# Editing a nanobody against small ribosomal subunit protein bS6

The target is small ribosomal subunit protein bS6: MSYELMLILKPLLPEDLKSKVLKKIENHLKNSKGKIDSQDVWGKRHLAYPIKKHDEGYYVVYQISIPSESATGFQHELKLMGDVLRYVLIRDENNKGINVGEHKQEKSRRL

The starting nanobody is: DVQLQASGGGSVQAGGSLRLSCVASQNISGFIVLGWYRQVPGSQRERVALIFEGAPFYAGSVEGRFTISRDNAKNSIYLQMNNLKPEDSAVYYCRAYDGNNYWGQGTQVTVSS

Here is the predicted structure of the unmutated complex.
């Protein structure tokens, strides 16, 4: 199952520590039998409101694949990481080679 | 159930501008993620601009040219696209997430050189 993983990390992490945090996340994903399909580093941004007393966050967005039954366990591992200020894991329901039905006739898409 | 209605696409010459709109069927103030994605036939859908935790973010290829915004009173999300390039041609989809994932029907943007 494909997911978007949107992460906000602590700002101002030294490059070495940032790499270790990201590698730890990737290892948790591997242990959940998942893989990274792509990574999109959005970098440091000013937060609209403080998160855990930080006014800035380091944003990274991943496209990942994991078994859906492993998603909860993976999220628990992320919750335990103190350098992760926020995450959201969103199932990608429209991720596939067929681009047709989304704009053909019906105006809205719904569950 | 939330429905999203996308509009504002069209044809424009390179260097031109377009403004995309996405109207939600209900209040959007509680949504965790709002955004715009785009897709070219045969390719995966790509992230263009997001509002996540209230902060806007842009793909590197559009940063400085595109601006995402929202109007909670009108239940609307916008994408102002300036200095358009042929590589910006795609179907643009708006997205809202509140624990459930909602997508608009798409609006075609075509940029000719």
């Amino acid at each position: 199952m494909s997911y978007e993983l949107m992460l906000i990390l602590k700002p101002l992490l030294p490059e070495d520590l940032k790499s270790k945090v990201l590698k730890k996340i990737e290892n948790h994903l591997k242990n959940s039998k998942g893989k990274i399909d792509s990574q999109d580093v959005w970098g440091k941004r000013h937060l609209a409101y403080p998160i855990k007393k930080h006014d800035e966050g380091y944003y990274v967005v991943y496209q990942i694949s994991i078994p859906s039954e492993s998603a909860t366990g993976f999220q628990h591992e992320l919750k335990l990481m103190g350098d992760v200020l926020r995450y959201v894991l969103i199932r990608d329901e429209n991720n596939k080679g067929i681009n047709v039905g989304e704009h053909k006739q019906e105006k809205s898409r719904r569950l | 159930d939330v429905q999203l209605q996308a509009s504002g696409g069209g044809s424009v010459q390179a260097g031109g501008s377009l403004r995309l709109s996405c109207v939600a069927s209900q209040n959007i103030s509680g949504f965790i993620v709002l955004g715009w994605y785009r897709q070219v036939p045969g390719s995966q859908r790509e992230r263009v601009a997001l509002i996540f935790e209230g902060a806007p973010f842009y793909a590197g290829s559009v940063e400085g040219r595109f601006t995402i915004s929202r109007d909670n009173a009108k239940n609307s999300i916008y994408l102002q696209m300036n200095n358009l390039k042929p590589e910006d041609s795609a179907v643009y989809y708006c997205r809202a997430y509140d624990g459930n994932n909602y997508w608009g029907q798409g609006t075609q943007v075509t940029v000719s050189s």

All structures and outcomes here are computed predictions, untested by experiment.

## L50Q

The binder's Leu50, in CDR2 (numbering runs sequentially along each chain), rests against target Met6. Compared with the parent sequence, meaning the best design so far, L50Q is predicted to reduce affinity.

Gln50 still touches Met6, but the binder shifts and its Tyr37 loses a hydrogen bond to target Glu4. A polar amide probably suits methionine less well than leucine does.

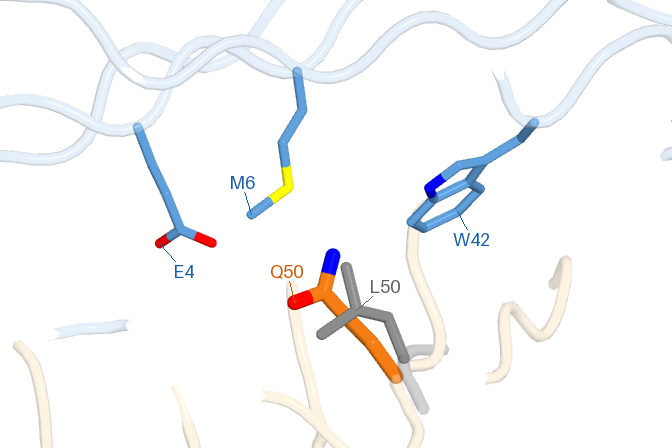
L50Q, with the old side chain in gray, the new one in orange, and target Glu4, Met6 and Trp42 in blue. These views use one predicted model apiece and draw its polar contacts as dashes; the text goes by what most predictions agree on, which may be fewer bonds.

## F57V+Y97L

Phe57 in CDR2 lies against target Trp42, Arg45 and Tyr59, while Tyr97 in CDR3 covers target Val88 and Ile90. For this variant, we'd expect weaker binding than the parent sequence's.

Val57 keeps the same partners, but Leu97 no longer reaches Val88. Either smaller side chain could be responsible.

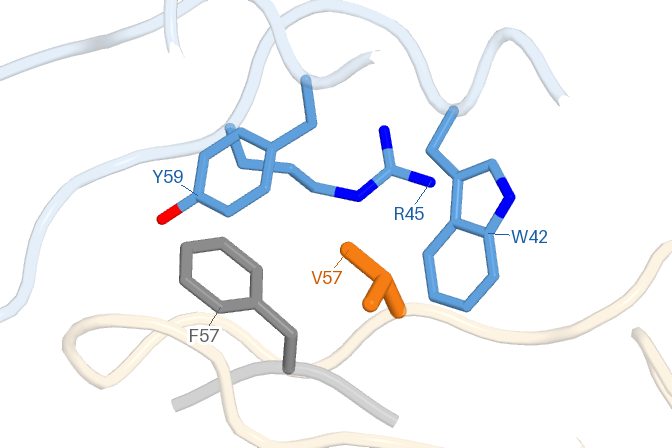
F57V beside target Trp42, Arg45 and Tyr59.

## F57E

This edit puts an acid where the binder's Phe57 meets target Trp42, Arg45 and Tyr59. In simulations, the variant is predicted to bind less favorably than the parent sequence.

Glu57 forms a salt bridge with target Arg45, but leaves Tyr59 and sits near target Asp40. Repulsion and lost packing likely outweigh the new bridge.

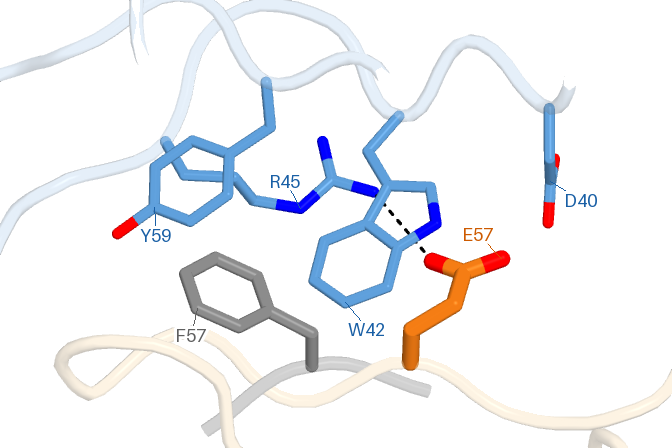
F57E among target Asp40, Trp42, Arg45 and Tyr59.

## G54P+R95K

Gly54 in CDR2 grazes target Ala48. Arg95 in CDR3 forms a salt bridge with target Glu4 and leans on Ile90. The modelled variant seems to bind less strongly than the parent sequence.

No reliable arrangement of the complex emerges. Proline may distort the loop, or lysine may pair poorly with Glu4.

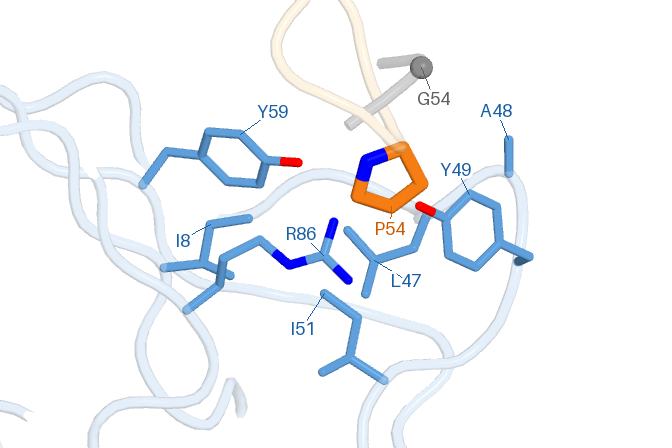
G54P near target Leu47, Ala48, Tyr49 and Tyr59.

## F57K

Lysine replaces the binder's Phe57 ring against target Trp42, Arg45 and Tyr59. F57K is predicted to lower affinity relative to the parent sequence.

Lys57 keeps those neighbors in a shifted pose, but a positive charge is plausibly unwelcome beside the target's arginine.

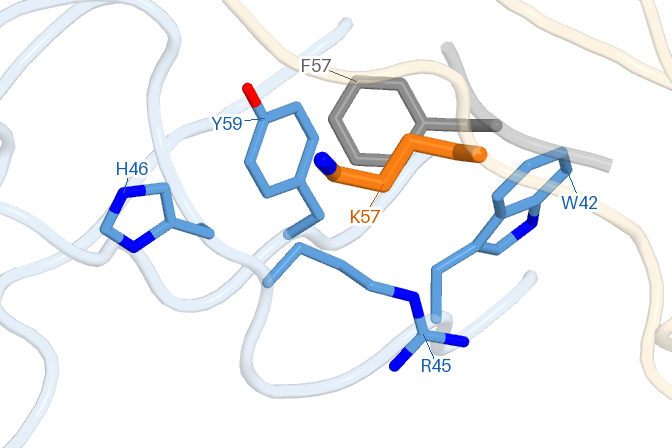
F57K with target Trp42, Arg45, His46 and Tyr59.

## F52Y

Phe52 in CDR2 nestles among target Met6, Ile8, Tyr59 and Val88, and its backbone hydrogen-bonds to Tyr59. We'd expect F52Y to bind on par with the parent sequence, which stays unchanged.

Tyr52 retains the packing and trades that hydrogen bond for one to the backbone of Val88. The shared aromatic ring appears to be what matters.

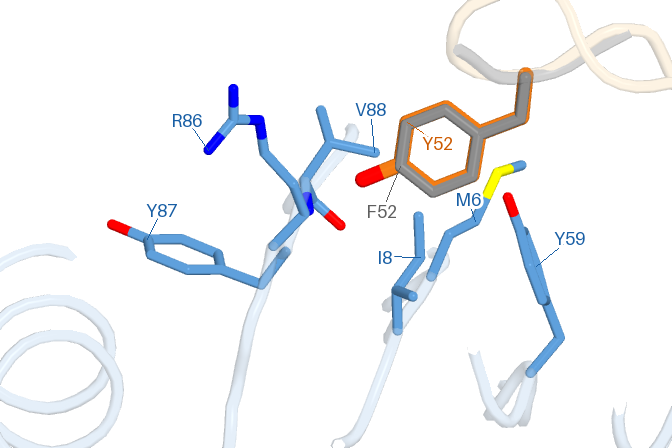
F52Y among target Met6, Ile8, Tyr59 and Val88.

## A55L

Ala55 in CDR2 only brushes target His46 and Tyr59. In the modelled complex, A55L binds about as favorably as the parent sequence, and it is not kept.

Leu55 reaches target Leu47, Ala48, Tyr49 and Ile51. However, the binder's Glu53 loses its contact with target Ile8 and its hydrogen bond to Tyr49, so gains and losses may cancel.

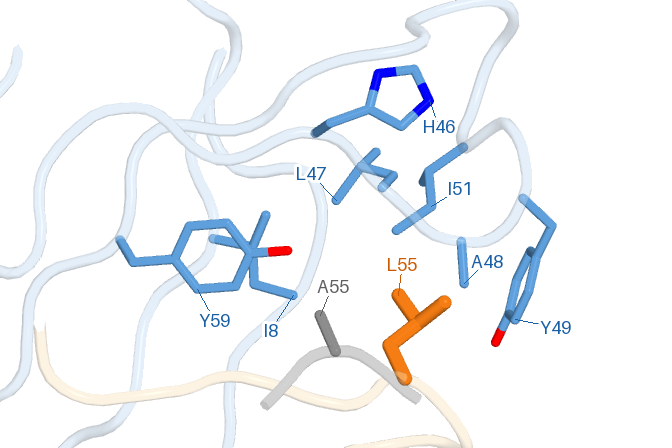
A55L alongside target Leu47, Ala48, Tyr49 and Ile51.

## F52K

This edit brings a charge to where the binder's Phe52 meets target Met6, Ile8, Tyr59 and Val88. The prediction suggests far weaker binding than the parent sequence's.

The variant cannot be placed on the target with confidence. Burying lysine in such an oily patch probably strips away its water without offering a compensating partner.

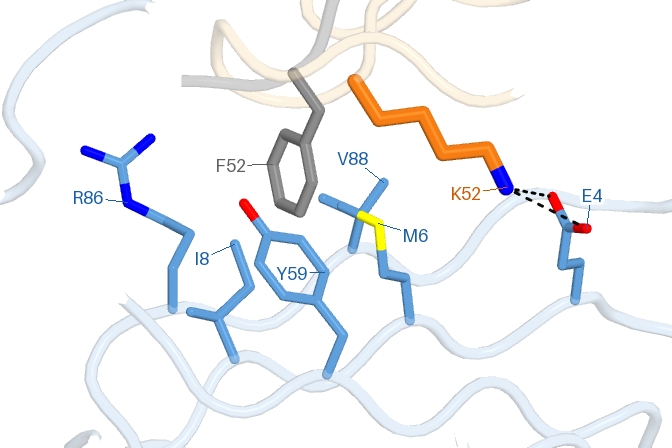
F52K with target Met6, Ile8, Tyr59 and Val88.

## A55V

Valine adds a short branch to the binder's Ala55, which skims target His46 and Tyr59. Compared with the parent sequence, A55V is predicted to enhance affinity, and it is carried forward.

Val55 settles against target Arg45, Leu47 and Tyr59. It likely fills nearby space that alanine leaves empty, whereas the longer leucine gains its contacts at a neighbor's expense.

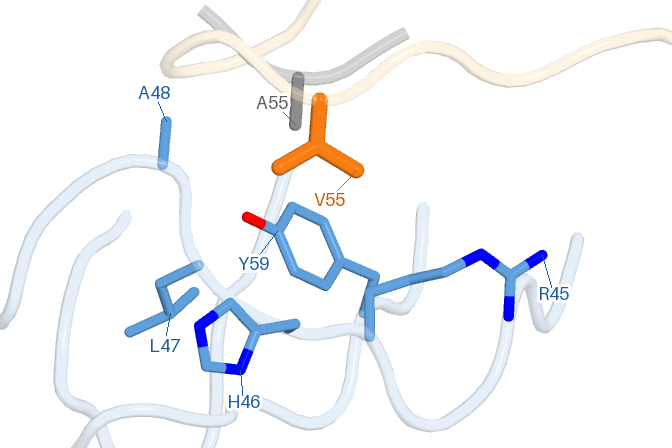
A55V beside target Arg45, His46, Leu47 and Tyr59.

## L50W+V55G

The binder's Leu50 now touches target Met6 and Trp42, and its Val55 meets target Arg45, Leu47 and Tyr59. For this variant, we'd expect much weaker binding than the parent sequence's.

Its position on the target is uncertain. Tryptophan may crowd the interface, while glycine removes a side chain and may loosen the loop.

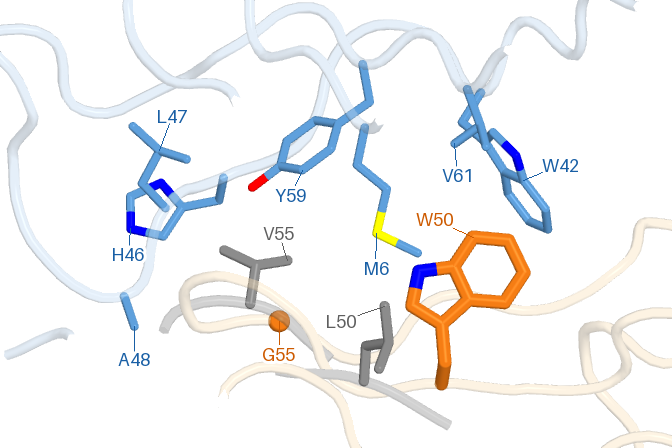
L50W+V55G with target Met6, Trp42, Leu47 and Tyr59.

## F52L+F57P

These edits remove CDR2 rings: Phe52 against target Met6, Ile8, Tyr59 and Val88, and Phe57 against target Trp42, Arg45 and Tyr59. In the computed complex, the variant binds far less favorably than the parent sequence.

Leu52 holds only Ile8, and Pro57 just grazes target Ala48. Much of the loop's hydrophobic packing disappears, which likely explains the drop, though neither edit can be singled out.

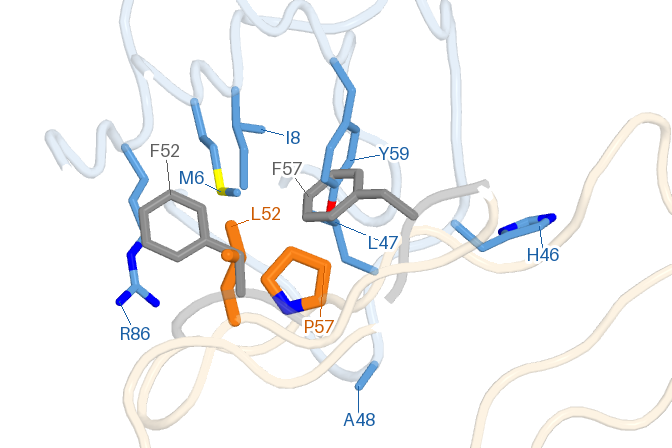
F52L+F57P near target Met6, Ile8, Ala48 and Tyr59, with the old binder laid onto the new pose.

## F57L+D98N

The binder's Phe57 sits against target Trp42, Arg45 and Tyr59, while Asp98 in CDR3 has no consistent target partner. The modelled variant seems to bind more strongly than the parent sequence, and both edits are kept.

Leu57 retains the ring's partners, and Asn98 makes no lasting contact either. In the shifted pose, the binder's framework Arg47 gains a salt bridge with target Asp40. Leucine may let the binder seat better, but removing the charge at 98 could also contribute.

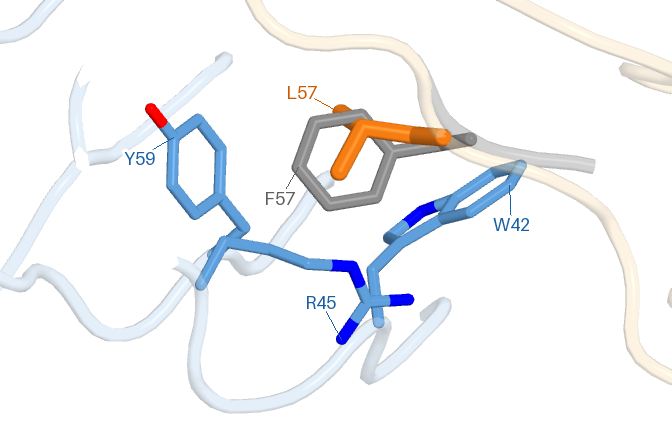
F57L against target Trp42, Arg45 and Tyr59.

## F52E+R95Y

The binder's Phe52 occupies the patch around target Met6 and Ile8, and its Arg95 pairs with target Glu4. F52E+R95Y is predicted to reduce affinity sharply relative to the parent sequence.

No trustworthy binding geometry results. An acid in a hydrophobic patch and a missing salt bridge are both plausible causes.

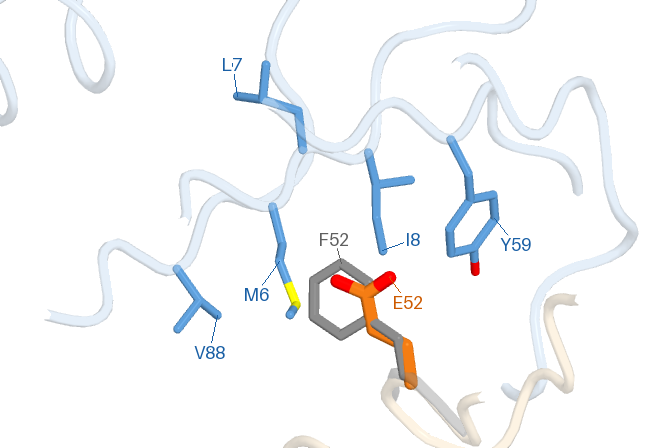
F52E among target Met6, Ile8, Tyr59 and Val88, with the variant laid onto the earlier design's pose.

## V33T+Y97R

Val33 in CDR1 touches target Met6, and Tyr97 in CDR3 lies over target Val88 and Ile90. We'd expect this variant to bind far more weakly than the parent sequence.

The complex is too uncertain to read contacts from. Both edits put polar groups against nonpolar side chains, so either could be costly.

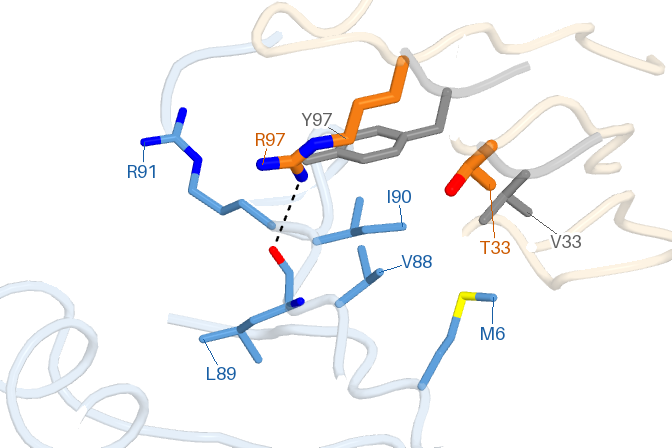
V33T+Y97R near target Met6, Val88 and Ile90.

## E53D+N101T

Glu53 in CDR2 touches target Ile8 and Tyr49, hydrogen-bonds to that tyrosine and forms a salt bridge with target Arg86. Asn101 in CDR3 rests on target Ile90. In simulations, the variant is predicted to bind more favorably than the parent sequence, and both edits carry forward.

Asp53 gives up Ile8 but keeps the other interactions. Thr101 only skims target Ile90 and Lys104, while the binder's Ile32 now reaches target Val88. The shorter acid may draw the binder closer, though the edits' contributions cannot be separated.

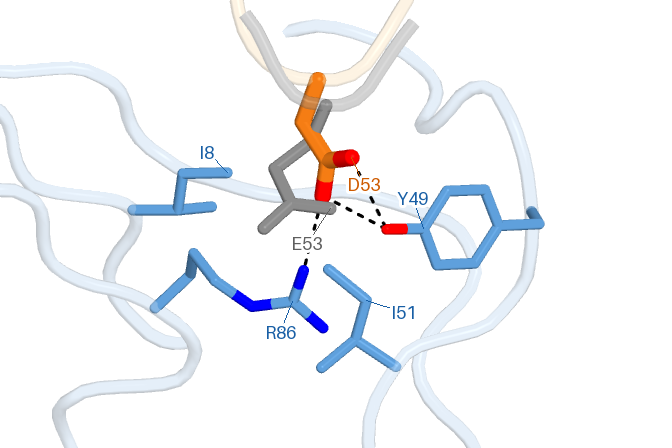
E53D with target Ile8, Tyr49, Ile51 and Arg86.

## L57K+Y102S

The binder's Leu57 contacts target Trp42, Arg45 and Tyr59, while Tyr102 in CDR3 has no regular target partner. The computed binding appears weaker than the parent sequence's.

Lys57 keeps Trp42 and forms a salt bridge with target Asp40, but leaves Arg45 and Tyr59. The binder's Arg47 also loses its hydrogen bond to target Gln63. As with F57E, a new charge pair seems not to repay lost packing, although Y102S may play a part.

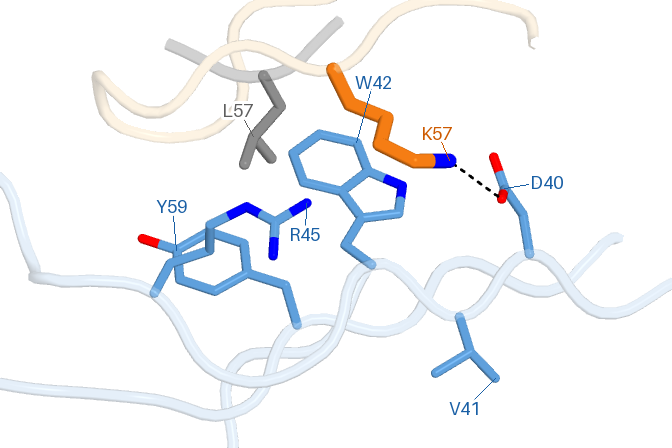
L57K beside target Asp40, Trp42, Arg45 and Tyr59.

## R95F

A neutral ring replaces the binder's Arg95, which pairs with target Glu4 and lies along Ile90. Compared with the parent sequence, R95F is predicted to reduce affinity greatly.

Phe95 keeps Ile90 but cannot form the salt bridge, and contacts elsewhere slip. This single edit points to the pairing with Glu4 as an anchor.

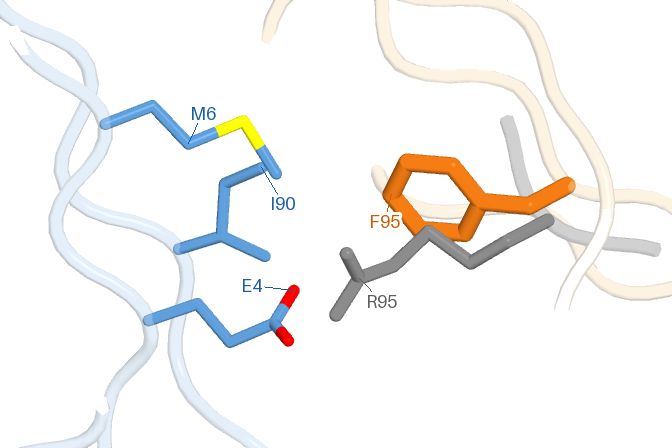
R95F near target Glu4, Met6 and Ile90.

## L57S

Serine takes the place of the binder's Leu57 against target Trp42, Arg45 and Tyr59. For L57S, we'd expect much weaker binding than the parent sequence's.

The pose holds, but Ser57 reaches only Trp42. A small polar side chain probably leaves too much of this patch uncovered.

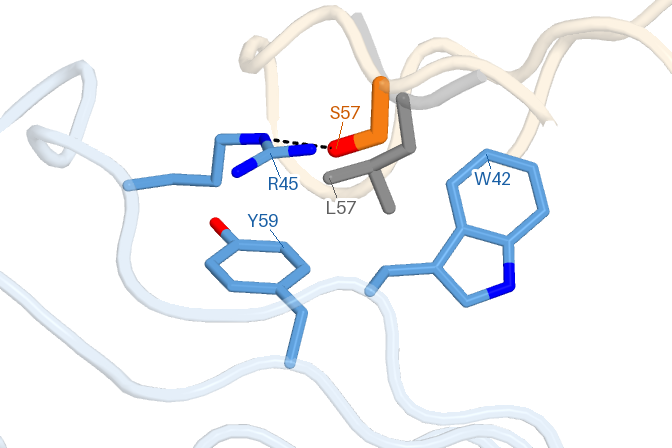
L57S with target Trp42, Arg45 and Tyr59.

## Y58F+R95D

Tyr58 in CDR2 lightly brushes target Trp42, and the binder's Arg95 engages target Glu4 and Ile90. In the modelled complex, this variant binds far less favorably than the parent sequence.

Phe58 remains marginal. Asp95 loses Ile90 and puts a negative charge beside Glu4, and the binder's Arg47 loses its bridge to target Asp40. Charge reversal is the likelier cause, though Y58F is not tested alone.

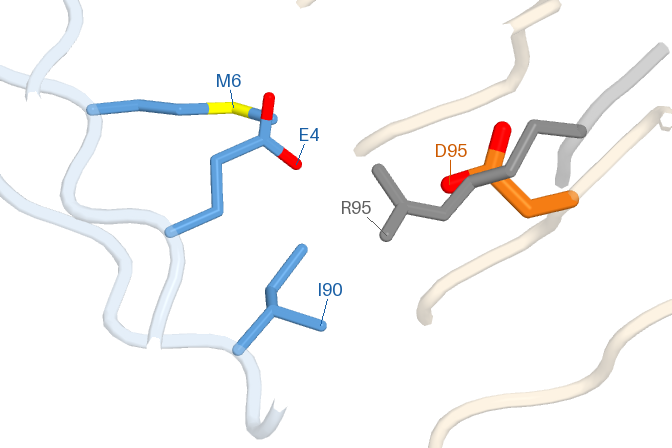
R95D beside target Glu4, Met6 and Ile90.

## A55V+F57L+D98N+E53D+N101T

The best design overall carries these edits and is predicted to bind far better than the starting nanobody, with a confidently modelled interface.

Its sequence is: DVQLQASGGGSVQAGGSLRLSCVASQNISGFIVLGWYRQVPGSQRERVALIFDGVPLYAGSVEGRFTISRDNAKNSIYLQMNNLKPEDSAVYYCRAYNGNTYWGQGTQVTVSS

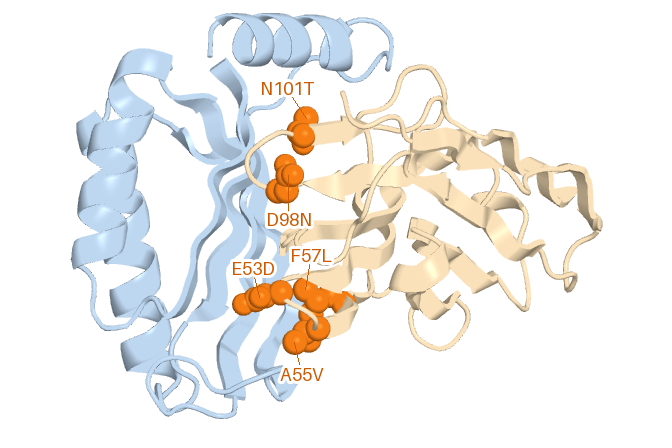
The whole final complex, with the target in pale blue, the binder in pale orange and side chains that differ from the start as orange spheres.

## What bS6 wants from a binder

The predictions favor hydrophobic cover over the target's strands. Binder position 52 does best with an aromatic ring, phenylalanine or tyrosine, against target Met6, Ile8, Tyr59 and Val88. Position 55 prefers compact valine to alanine or leucine. Position 57 suits a sizeable nonpolar side chain such as leucine, spanning target Trp42, Arg45 and Tyr59. The binder's Val33, Leu50 and Tyr97 complete the cover, although Val33 and Tyr97 are tested only in combined edits.

Around that core, the predictions favor matched charges: binder Arg95 facing target Glu4, framework Arg47 bridging target Glu4 and Asp40, and an acid at binder position 53 meeting target Arg86 and Tyr49.

They argue against charges at binder positions 52 and 57, even where a new salt bridge forms, against polar replacements at 50 and 57, and against giving up the arginine at 95.